What Makes a Minibinder Better Against L-Threonylcarbamoyladenylate Synthase

The starting design is a minibinder of 75 residues: two long helices joined by a flexible, glycine-rich loop. Its target is L-threonylcarbamoyladenylate synthase, an enzyme that helps make a modified base found in transfer RNA. How does the starting design sit on it? The model does not commit to an answer, so at the outset there are no contacts we can trust.

Target sequence: MKRRFDCTDPDARRRGLSAAHSAVQRGELVVLPTDTVYGIGADAFSPAAVQRLLEAKGRGRAMPPPVLVPEVRTLDGLATAVTFAVRELVDAFWPGPLTIVCRAQPSLTWDLGDTHGTVAVRMPLHPVALELLSRTGPMAVSSANLSGRPAATTGAEAEEQLGDSVSVYLEAGPAEHGEASTIVDATTGTLRILRLGALSEERLREVVPDGWAEPESEPESGPDEPAGGATTGEQERTRGGEDAG

Starting design: DEKRFEKKFKELFERFLRFIRRQFKRLKKILSSGGNGEAGEEKLKRILKLMAYYFEDFLKKLAVLLEAYEMERNR

Computed backbone of the complex, before any changes:
Amino acid sequence: MKRRFDCTDPDARRRGLSAAHSAVQRGELVVLPTDTVYGIGADAFSPAAVQRLLEAKGRGRAMPPPVLVPEVRTLDGLATAVTFAVRELVDAFWPGPLTIVCRAQPSLTWDLGDTHGTVAVRMPLHPVALELLSRTGPMAVSSANLSGRPAATTGAEAEEQLGDSVSVYLEAGPAEHGEASTIVDATTGTLRILRLGALSEERLREVVPDGWAEPESEPESGPDEPAGGATTGEQERTRGGEDAG
Amino acid sequence: DEKRFEKKFKELFERFLRFIRRQFKRLKKILSSGGNGEAGEEKLKRILKLMAYYFEDFLKKLAVLLEAYEMERNR
Repeated sequence: MKRRFDCTDPDARRRGLSAAHSAVQRGELVVLPTDTVYGIGADAFSPAAVQRLLEAKGRGRAMPPPVLVPEVRTLDGLATAVTFAVRELVDAFWPGPLTIVCRAQPSLTWDLGDTHGTVAVRMPLHPVALELLSRTGPMAVSSANLSGRPAATTGAEAEEQLGDSVSVYLEAGPAEHGEASTIVDATTGTLRILRLGALSEERLREVVPDGWAEPESEPESGPDEPAGGATTGEQERTRGGEDAG
Repeated sequence: DEKRFEKKFKELFERFLRFIRRQFKRLKKILSSGGNGEAGEEKLKRILKLMAYYFEDFLKKLAVLLEAYEMERNR
């Protein structure tokens, strides 16, 4: 049975989107192109599907995936206390490679992992991704790679790493630069950059000049420092996962 | 569906206009503060390059949204 669909061909794209939509409805995983890297995705509102995504990547619950959305308005259904600064950033950069971490709506019944009441959200700038999301609704999407391996920039690279754990691979050529999204934490009264990716700090500050956290002290020698928090030193749990597909 | 996509296009266009107006204000401030020196000229060049980049980015976003709309219409 054919599992990969080349979405540069309109007929294959139509069949692939239909197959991917059905797979997502069954709680199965799909791979899709995005404007950053290829992503592996699950129905954001199916805890079982999200757990399958974490297992397929070899991740634990400490690294919850971001959620991709089909339109800016969907943010209001997922997040609460969205500030004017966040709306300015979303206005400027969505659809695009900006991931915003917000306080999650407390009424949502889902399980993305150990989110601590937050959600990372992005609207991707890719026609295949947007069309799939318009059918499925929000999807939990991480980079299409095994944890610790390079993110896939083609569907073939994704299939090489992820194999039979994914039901449908949607392809749309190589990801141009393979850069992950830029992640901004907006869960408090100040904005904080958690990861610089495809959007530079200069671009972010052009849109919102003030209200950013001061840069932290130089990192200590050794491995990656944990993101966020008021504590100095070790914080091993990060927000927003590694990337947003 | 057509109304939804028309709303998305309107929203994108209004955001683009808001960005352009903001950059115009920055240019006016630089010109009014004596932007004759080499430092002022560099600031102007940077802003103009950023405006050109953002205009190209807007066109890219518009093309993607139009492609997604055409795909939905033809399914």

Every structure and every binding outcome here is a computed prediction; nothing was measured. Each mutant is compared with the best design so far, and replaces it only if it is predicted to be better.

Tighter or looser binding after Y54A and E67Q, made together? Both positions are in the binder's second helix. Tyr54 gives up a large aromatic ring for a methyl group, and Glu67 gives up its negative charge but stays polar. With the starting design's placement unsettled, we cannot say what either old residue touches.

Result: Neither, really; predicted binding is about the same, and the starting design remains the best so far. The mutant's placement is just as unsettled, so the contacts explain nothing, and the two substitutions cannot be judged separately.

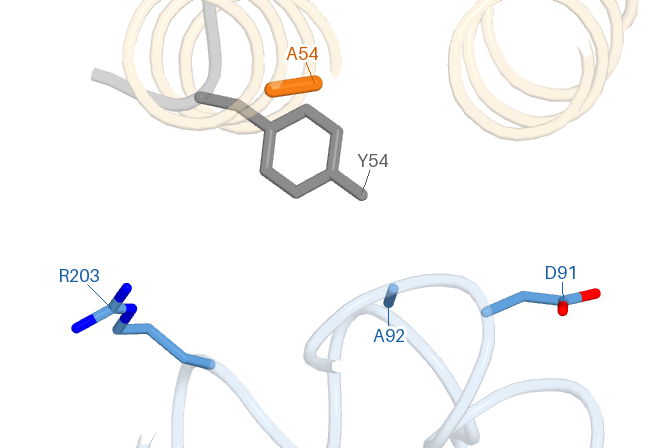
Close-up of Y54A, with the old side chain in gray, the new one in orange, and target residues Asp91, Ala92 and Arg203 in blue. In every panel, a dashed line is a polar contact in that particular model; the text counts only contacts that most of the models share.

Give me a call on M71I: keep, cut, or indifferent? Met71 lies near the end of the second helix. The substitution trades a long, flexible hydrophobic side chain for a branched, stiffer one. Again, the old residue's contacts are unknown.

Result: Keep; binding is predicted to improve, and this mutant becomes the best design so far. The model now settles on a placement, with Ile71 resting against the target's Arg13, Pro127 and Glu131. A likely reason is that a compact hydrophobic side chain suits Pro127, though with no earlier contacts to compare, that stays tentative.

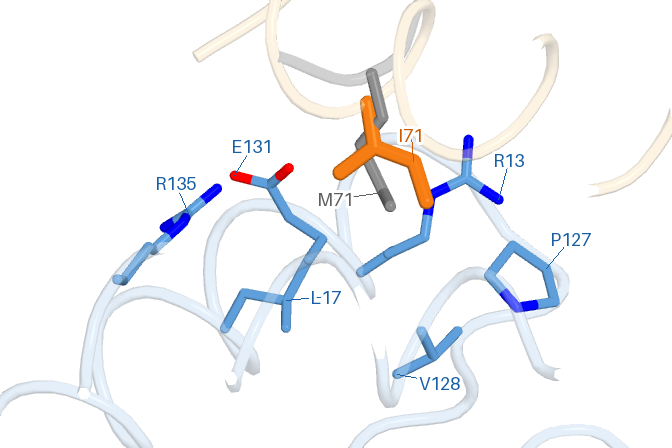
Close-up of M71I, with target residues Arg13, Leu17, Pro127, Val128, Glu131 and Arg135.

Is the binder predicted to bind the target better with R18N? Arg18, in the first helix, forms a salt bridge with the target's Asp91. Asparagine is shorter and carries no charge.

Result: No, worse, by prediction; the M71I design stays the best so far. The mutant has no settled placement, so no new contact can be read for Asn18. The probable cause is the lost charge, since a neutral side chain cannot form a salt bridge with Asp91.

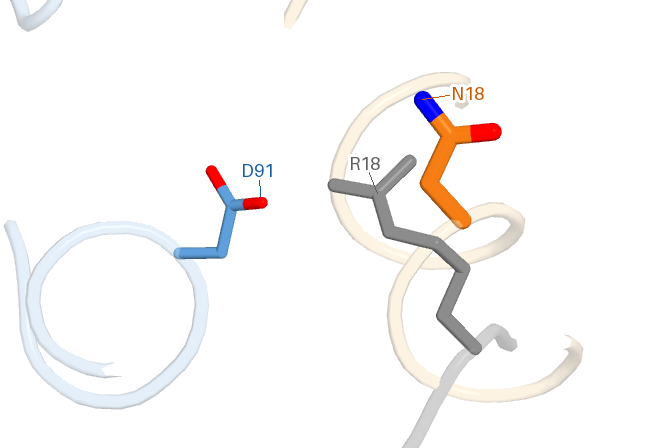
Close-up of R18N, with target residue Asp91.

With respect to the target, is the E67L variant of the binder predicted to bind more tightly than the best design so far? Glu67, in the second helix, lies against the target's Pro127. Leucine is similar in size but hydrophobic, which sounds like a fair match for a proline.

Result: No; binding is predicted to be weaker, and the best design so far is unchanged. The model loses its grip on where this mutant sits, so Leu67 shows no contacts to interpret. Hydrophobic matching alone would have favored leucine, so the known contacts do not explain the loss.

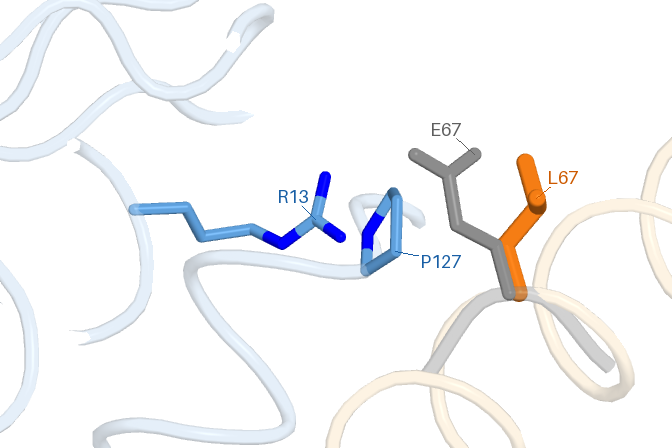
Close-up of E67L, with target residues Arg13 and Pro127.

With respect to the target, would you kindly let me know whether the L65V variant is predicted to be an improvement on the best design so far? Leu65, in the second helix, only grazes the target's Leu130. Valine keeps the hydrophobic character and is slightly smaller.

Result: No, roughly equal in predicted binding, so the best design so far stands. Val65 makes no lasting contact with the target. Elsewhere, the binder's Arg15 loses a salt bridge with Asp91 and its Lys60 no longer rests on Leu125. Position 65 probably matters little because it had so little contact to lose; why the other losses cost nothing is not clear.

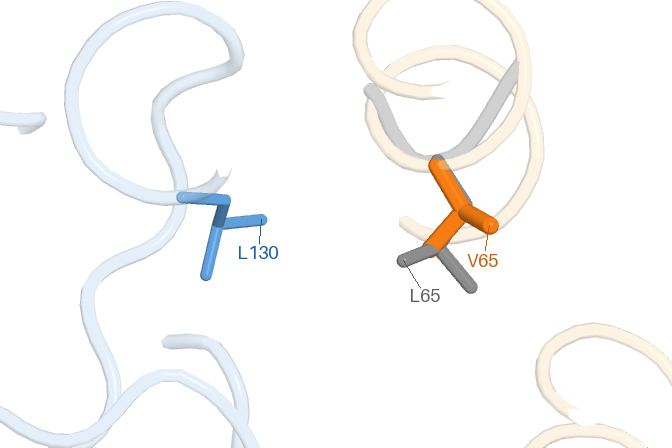
Close-up of L65V, with target residue Leu130.

Tighter or looser binding after K60F? Lys60, in the second helix, lies along the target's Leu125. Phenylalanine swaps a long, positively charged chain for a bulky aromatic ring.

Result: Looser, and by a wide margin in the prediction; the best design so far is kept. No dependable placement comes out for the mutant, so Phe60 has no contacts to report. An aromatic ring could in principle suit a leucine, so the contacts do not tell us why this fails.

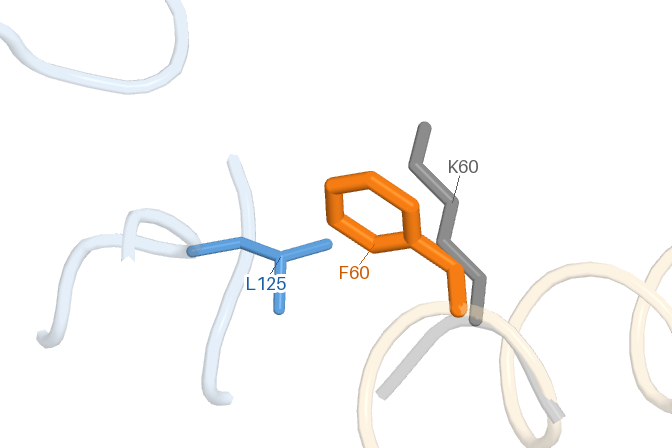
Close-up of K60F, with the variant laid onto the earlier design's pose and target residue Leu125.

Give me a call on F19V: keep, cut, or indifferent? Phe19, in the first helix, has only a glancing contact with the target's Val207. Valine is much smaller but still hydrophobic.

Result: Keep; predicted binding improves, and the mutant carrying both M71I and F19V is now the best design so far. Val19 sits against Asp91 and Ala92. There is a price: Arg15 loses its salt bridge with Asp91 and its side chain's hydrogen bond to the backbone of Trp94, and Lys60 comes away from Leu125. The smaller side chain may simply fit better beside Ala92.

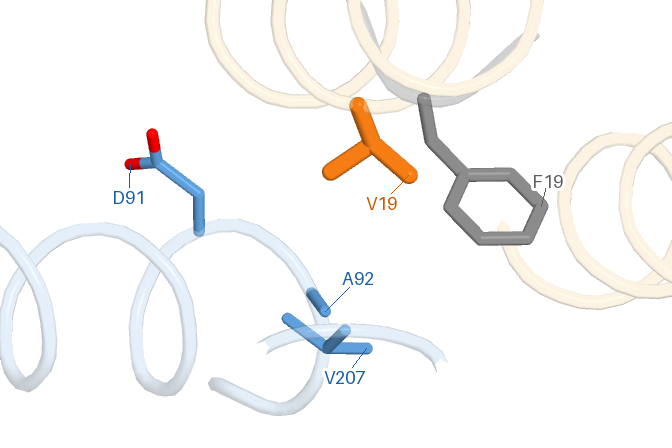
Close-up of F19V, with target residues Asp91, Ala92 and Val207.

Is the binder predicted to bind the target better with Y53H? Tyr53, in the second helix, rests on the target's Arg203. Histidine is also a ring, but smaller and more polar.

Result: Yes, better, according to the prediction, and Y53H joins the best design so far. His53 itself hardly meets Arg203. The gains are elsewhere: the binder's Asp57 forms a salt bridge with Arg203, and Tyr54 rests on Val207. One new neighbor is unwelcome, as the binder's Lys7 comes close to the target's Arg73, positive beside positive. Perhaps the smaller ring leaves Arg203 freer to pair with Asp57.

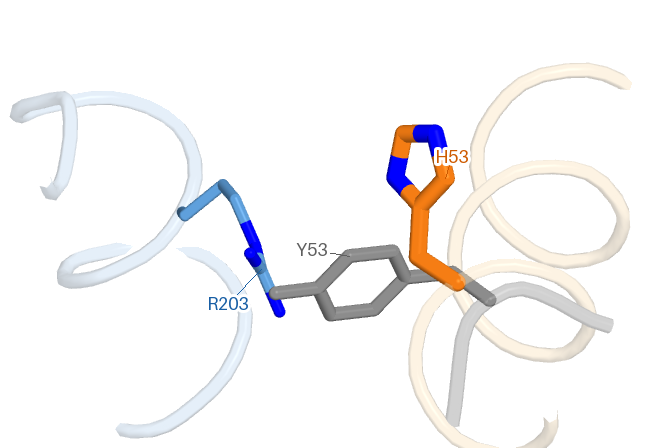
Close-up of Y53H, with target residue Arg203.

With respect to the target, is the E72L variant of the binder predicted to bind more tightly than the best design so far? Glu72, near the end of the second helix, sits close to the target's Glu131, so two negative charges face each other. Leucine removes one of them.

Result: No; binding is predicted to be weaker, and the best design so far does not change. Leu72 makes only slight contact with Glu131. Relieving a repulsion ought to help, so the contacts leave this result unexplained.

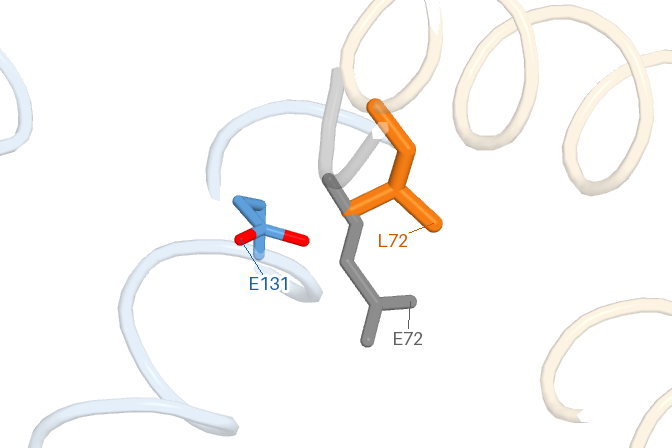
Close-up of E72L, with target residue Glu131.

With respect to the target, would you kindly let me know whether the variant with R26L and R75G together is predicted to be an improvement on the best design so far? Arg26, in the first helix, uses its side chain to hydrogen-bond to the backbone of the target's Glu206. Arg75, at the binder's tail end, rests on the target's Arg135 despite the matching positive charges.

Result: No, a large step backward in the prediction; the best design so far remains. Leu26 holds no steady contact, Gly75 only brushes Arg14, and the binder's Arg22 loses its salt bridge with Asp91. Leucine's side chain cannot replace the hydrogen bond, which probably contributes, but the pair does not show which substitution does the harm.

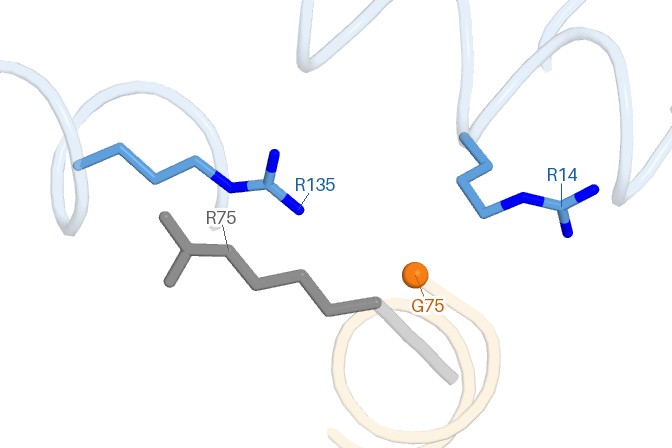
Close-up of R75G, with target residues Arg14 and Arg135.

Tighter or looser binding after V64I? Val64, in the second helix, nestles against the target's Leu125, His126 and Pro127. Isoleucine is the same kind of side chain with one more carbon.

Result: Looser, and much looser, in the prediction; the best design so far holds its place. The model no longer places the mutant with any assurance, so Ile64's contacts are unknown. With polarity unchanged, size is the natural suspect: there may be no room for the extra carbon.

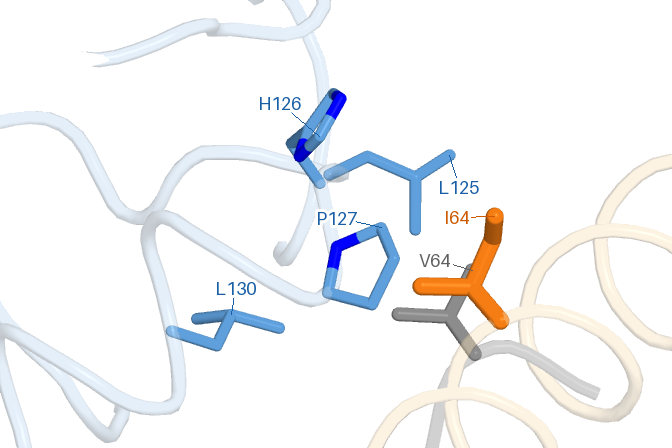
Close-up of V64I, with target residues Leu125, His126, Pro127 and Leu130.

Give me a call on R15Q and R26M together: keep, cut, or indifferent? Both are in the first helix. Arg15 lies against the target's Val72 and Asp91, and its side chain hydrogen-bonds to the backbone of Trp94. Arg26 is the residue whose side chain reaches the backbone of Glu206.

Result: Cut; binding is predicted to worsen greatly, and the best design so far carries on. Gln15 keeps a good deal, with side-chain hydrogen bonds to the backbones of Asp91 and Trp94 and contact with Asp91, but it no longer touches Val72. Met26 holds nothing steadily. Tyr54 gains contact with Ala92 while Val19 loses it. Two positive charges are gone near an acidic part of the target, a plausible cause, though the shares of the two substitutions remain unknown.

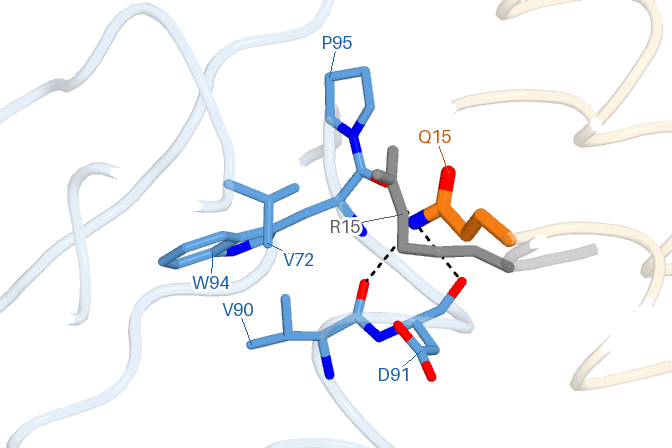
Close-up of R15Q, with target residues Val72, Val90, Asp91, Trp94 and Pro95.

Is the binder predicted to bind the target better with K61E? Lys61, in the second helix, lies against the target's Trp94, Pro95 and Leu125, and its side chain hydrogen-bonds to the backbone of Ala92. Glutamate is shorter and reverses the charge.

Result: No, far worse, as predicted binding goes; the best design so far is untouched. The mutant's placement is uncertain, and Glu61 has no contacts to read. A shorter side chain of opposite charge probably cannot do what the lysine did here.

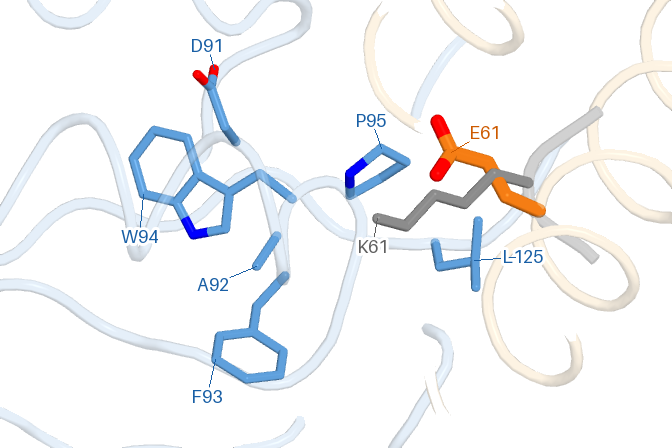
Close-up of K61E, with target residues Asp91, Ala92, Phe93, Trp94, Pro95 and Leu125.

With respect to the target, is the variant with K60V and V64I predicted to bind more tightly than the best design so far? These positions lie one helical turn apart on the second helix. Lys60 now touches Leu125 only lightly, while Val64 is well packed against Leu125, His126 and Pro127.

Result: No; binding is predicted to be far weaker, and the best design so far stays. Neither new residue can be placed with confidence. V64I does comparable damage by itself, so it may account for much of this loss, again probably through size. What K60V adds cannot be told.

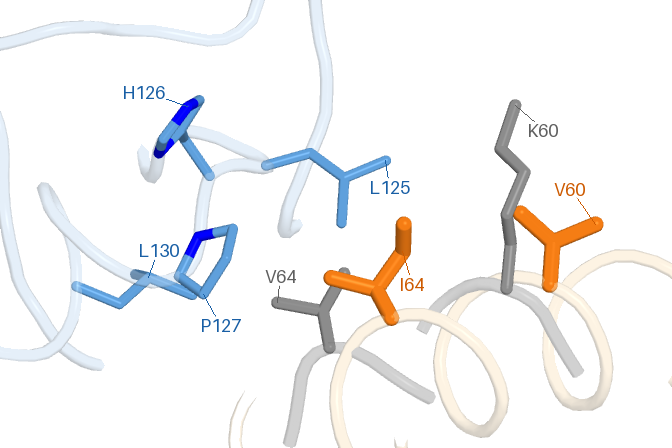
Close-up of V64I and K60V, with target residues Leu125, His126, Pro127 and Leu130.

With respect to the target, would you kindly let me know whether the R46M variant is predicted to be an improvement on the best design so far? Arg46, early in the second helix, forms salt bridges with the target's Glu202 and Glu206. Methionine is also long, but uncharged.

Result: No, a big step backward in predicted binding, so the best design so far survives. The mutant has no trustworthy placement. The likely reason is charge: methionine can offer nothing to pair with two glutamates.

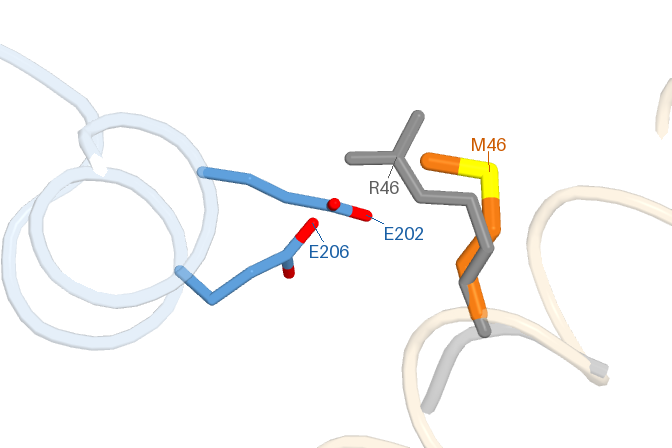
Close-up of R46M, with the variant laid onto the earlier design's pose and target residues Glu202 and Glu206.

Tighter or looser binding after R22E? Arg22, in the first helix, forms salt bridges with the target's Glu88 and Asp91 and also rests against Glu88. Glutamate reverses the charge.

Result: Looser, by prediction, and the best design so far is retained. Glu22 now sits near Glu88, negative beside negative. Attraction has probably turned into repulsion.

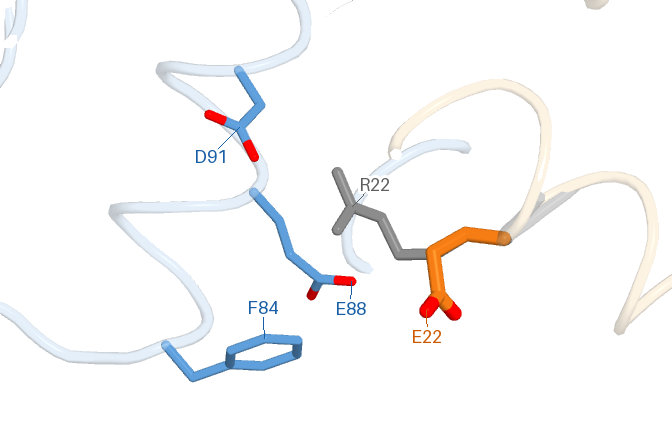
Close-up of R22E, with target residues Phe84, Glu88 and Asp91.

Give me a call on K7S and Q23F together: keep, cut, or indifferent? Both are in the first helix. Lys7 sits near the target's Arg73, like charge to like. Gln23 uses its side chain to hydrogen-bond to the backbone of Glu206.

Result: Keep; binding is predicted to improve, and the pair enters the best design so far. Ser7 has no steady contact, and Phe23 merely skims Glu206. Nearby, the binder's Glu11 now rests on Val72, and Arg15's side chain gains hydrogen bonds to the backbones of Val90 and Asp91. Removing the positive charge beside Arg73 may help, but the two substitutions were never separated.

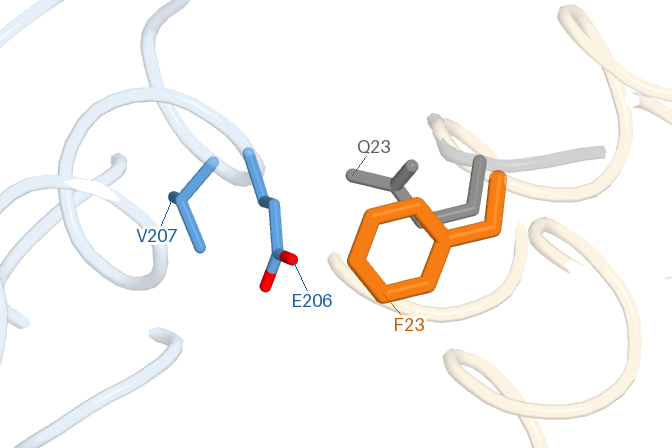
Close-up of Q23F, with target residues Glu206 and Val207.

That last mutant is the overall best. It carries K7S, F19V, Q23F, Y53H and M71I, its placement on the target is modelled with confidence, and it is predicted to bind far better than the starting design.

Final design: DEKRFESKFKELFERFLRVIRRFFKRLKKILSSGGNGEAGEEKLKRILKLMAHYFEDFLKKLAVLLEAYEIERNR

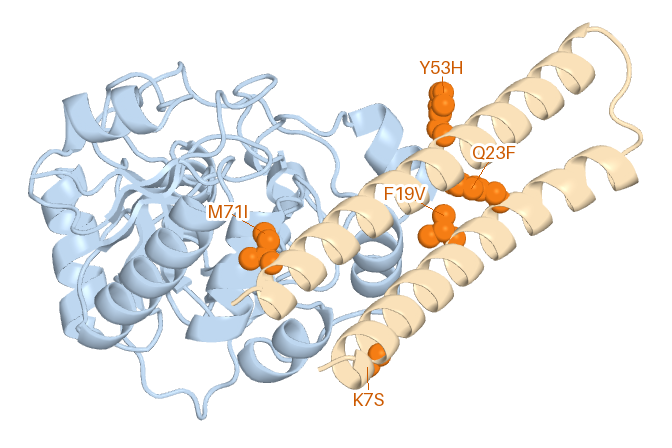
The whole final complex, with the target in pale blue, the binder in pale orange, and the side chains that differ from the start as orange spheres.

So what does this target want from a binder? On the first helix, the predictions favor positive charge facing the target's acidic residues. Arg18 and Arg22 pair with Asp91, and Arg22 also pairs with Glu88; removing the first charge or reversing the second is predicted to hurt. Arg15 and Arg26 look worth keeping too, though they were changed only in company. On the second helix, Arg46 belongs with this group, since losing its charge near Glu202 and Glu206 is predicted to be very costly. Arg203 calls for the opposite charge, which Asp57 supplies.

Around Leu125, His126 and Pro127, the predictions favor a close fit. Position 64 wants valine and does not tolerate even isoleucine. Position 61 wants a lysine, and position 60 is best left as one, since phenylalanine fails there and valine was tried only alongside V64I. Position 71 favors isoleucine over methionine, against Pro127 and its neighbors.

Smaller can be better, as valine at 19 and histidine at 53 suggest. Position 65 accepts valine or leucine about equally. Avoid leucine at 67 and 72, even though the contacts do not say why glutamate is preferred. Avoid negative charge facing Glu88, and be wary of positive charge near Arg73, where the evidence is only suggestive because K7S came together with Q23F.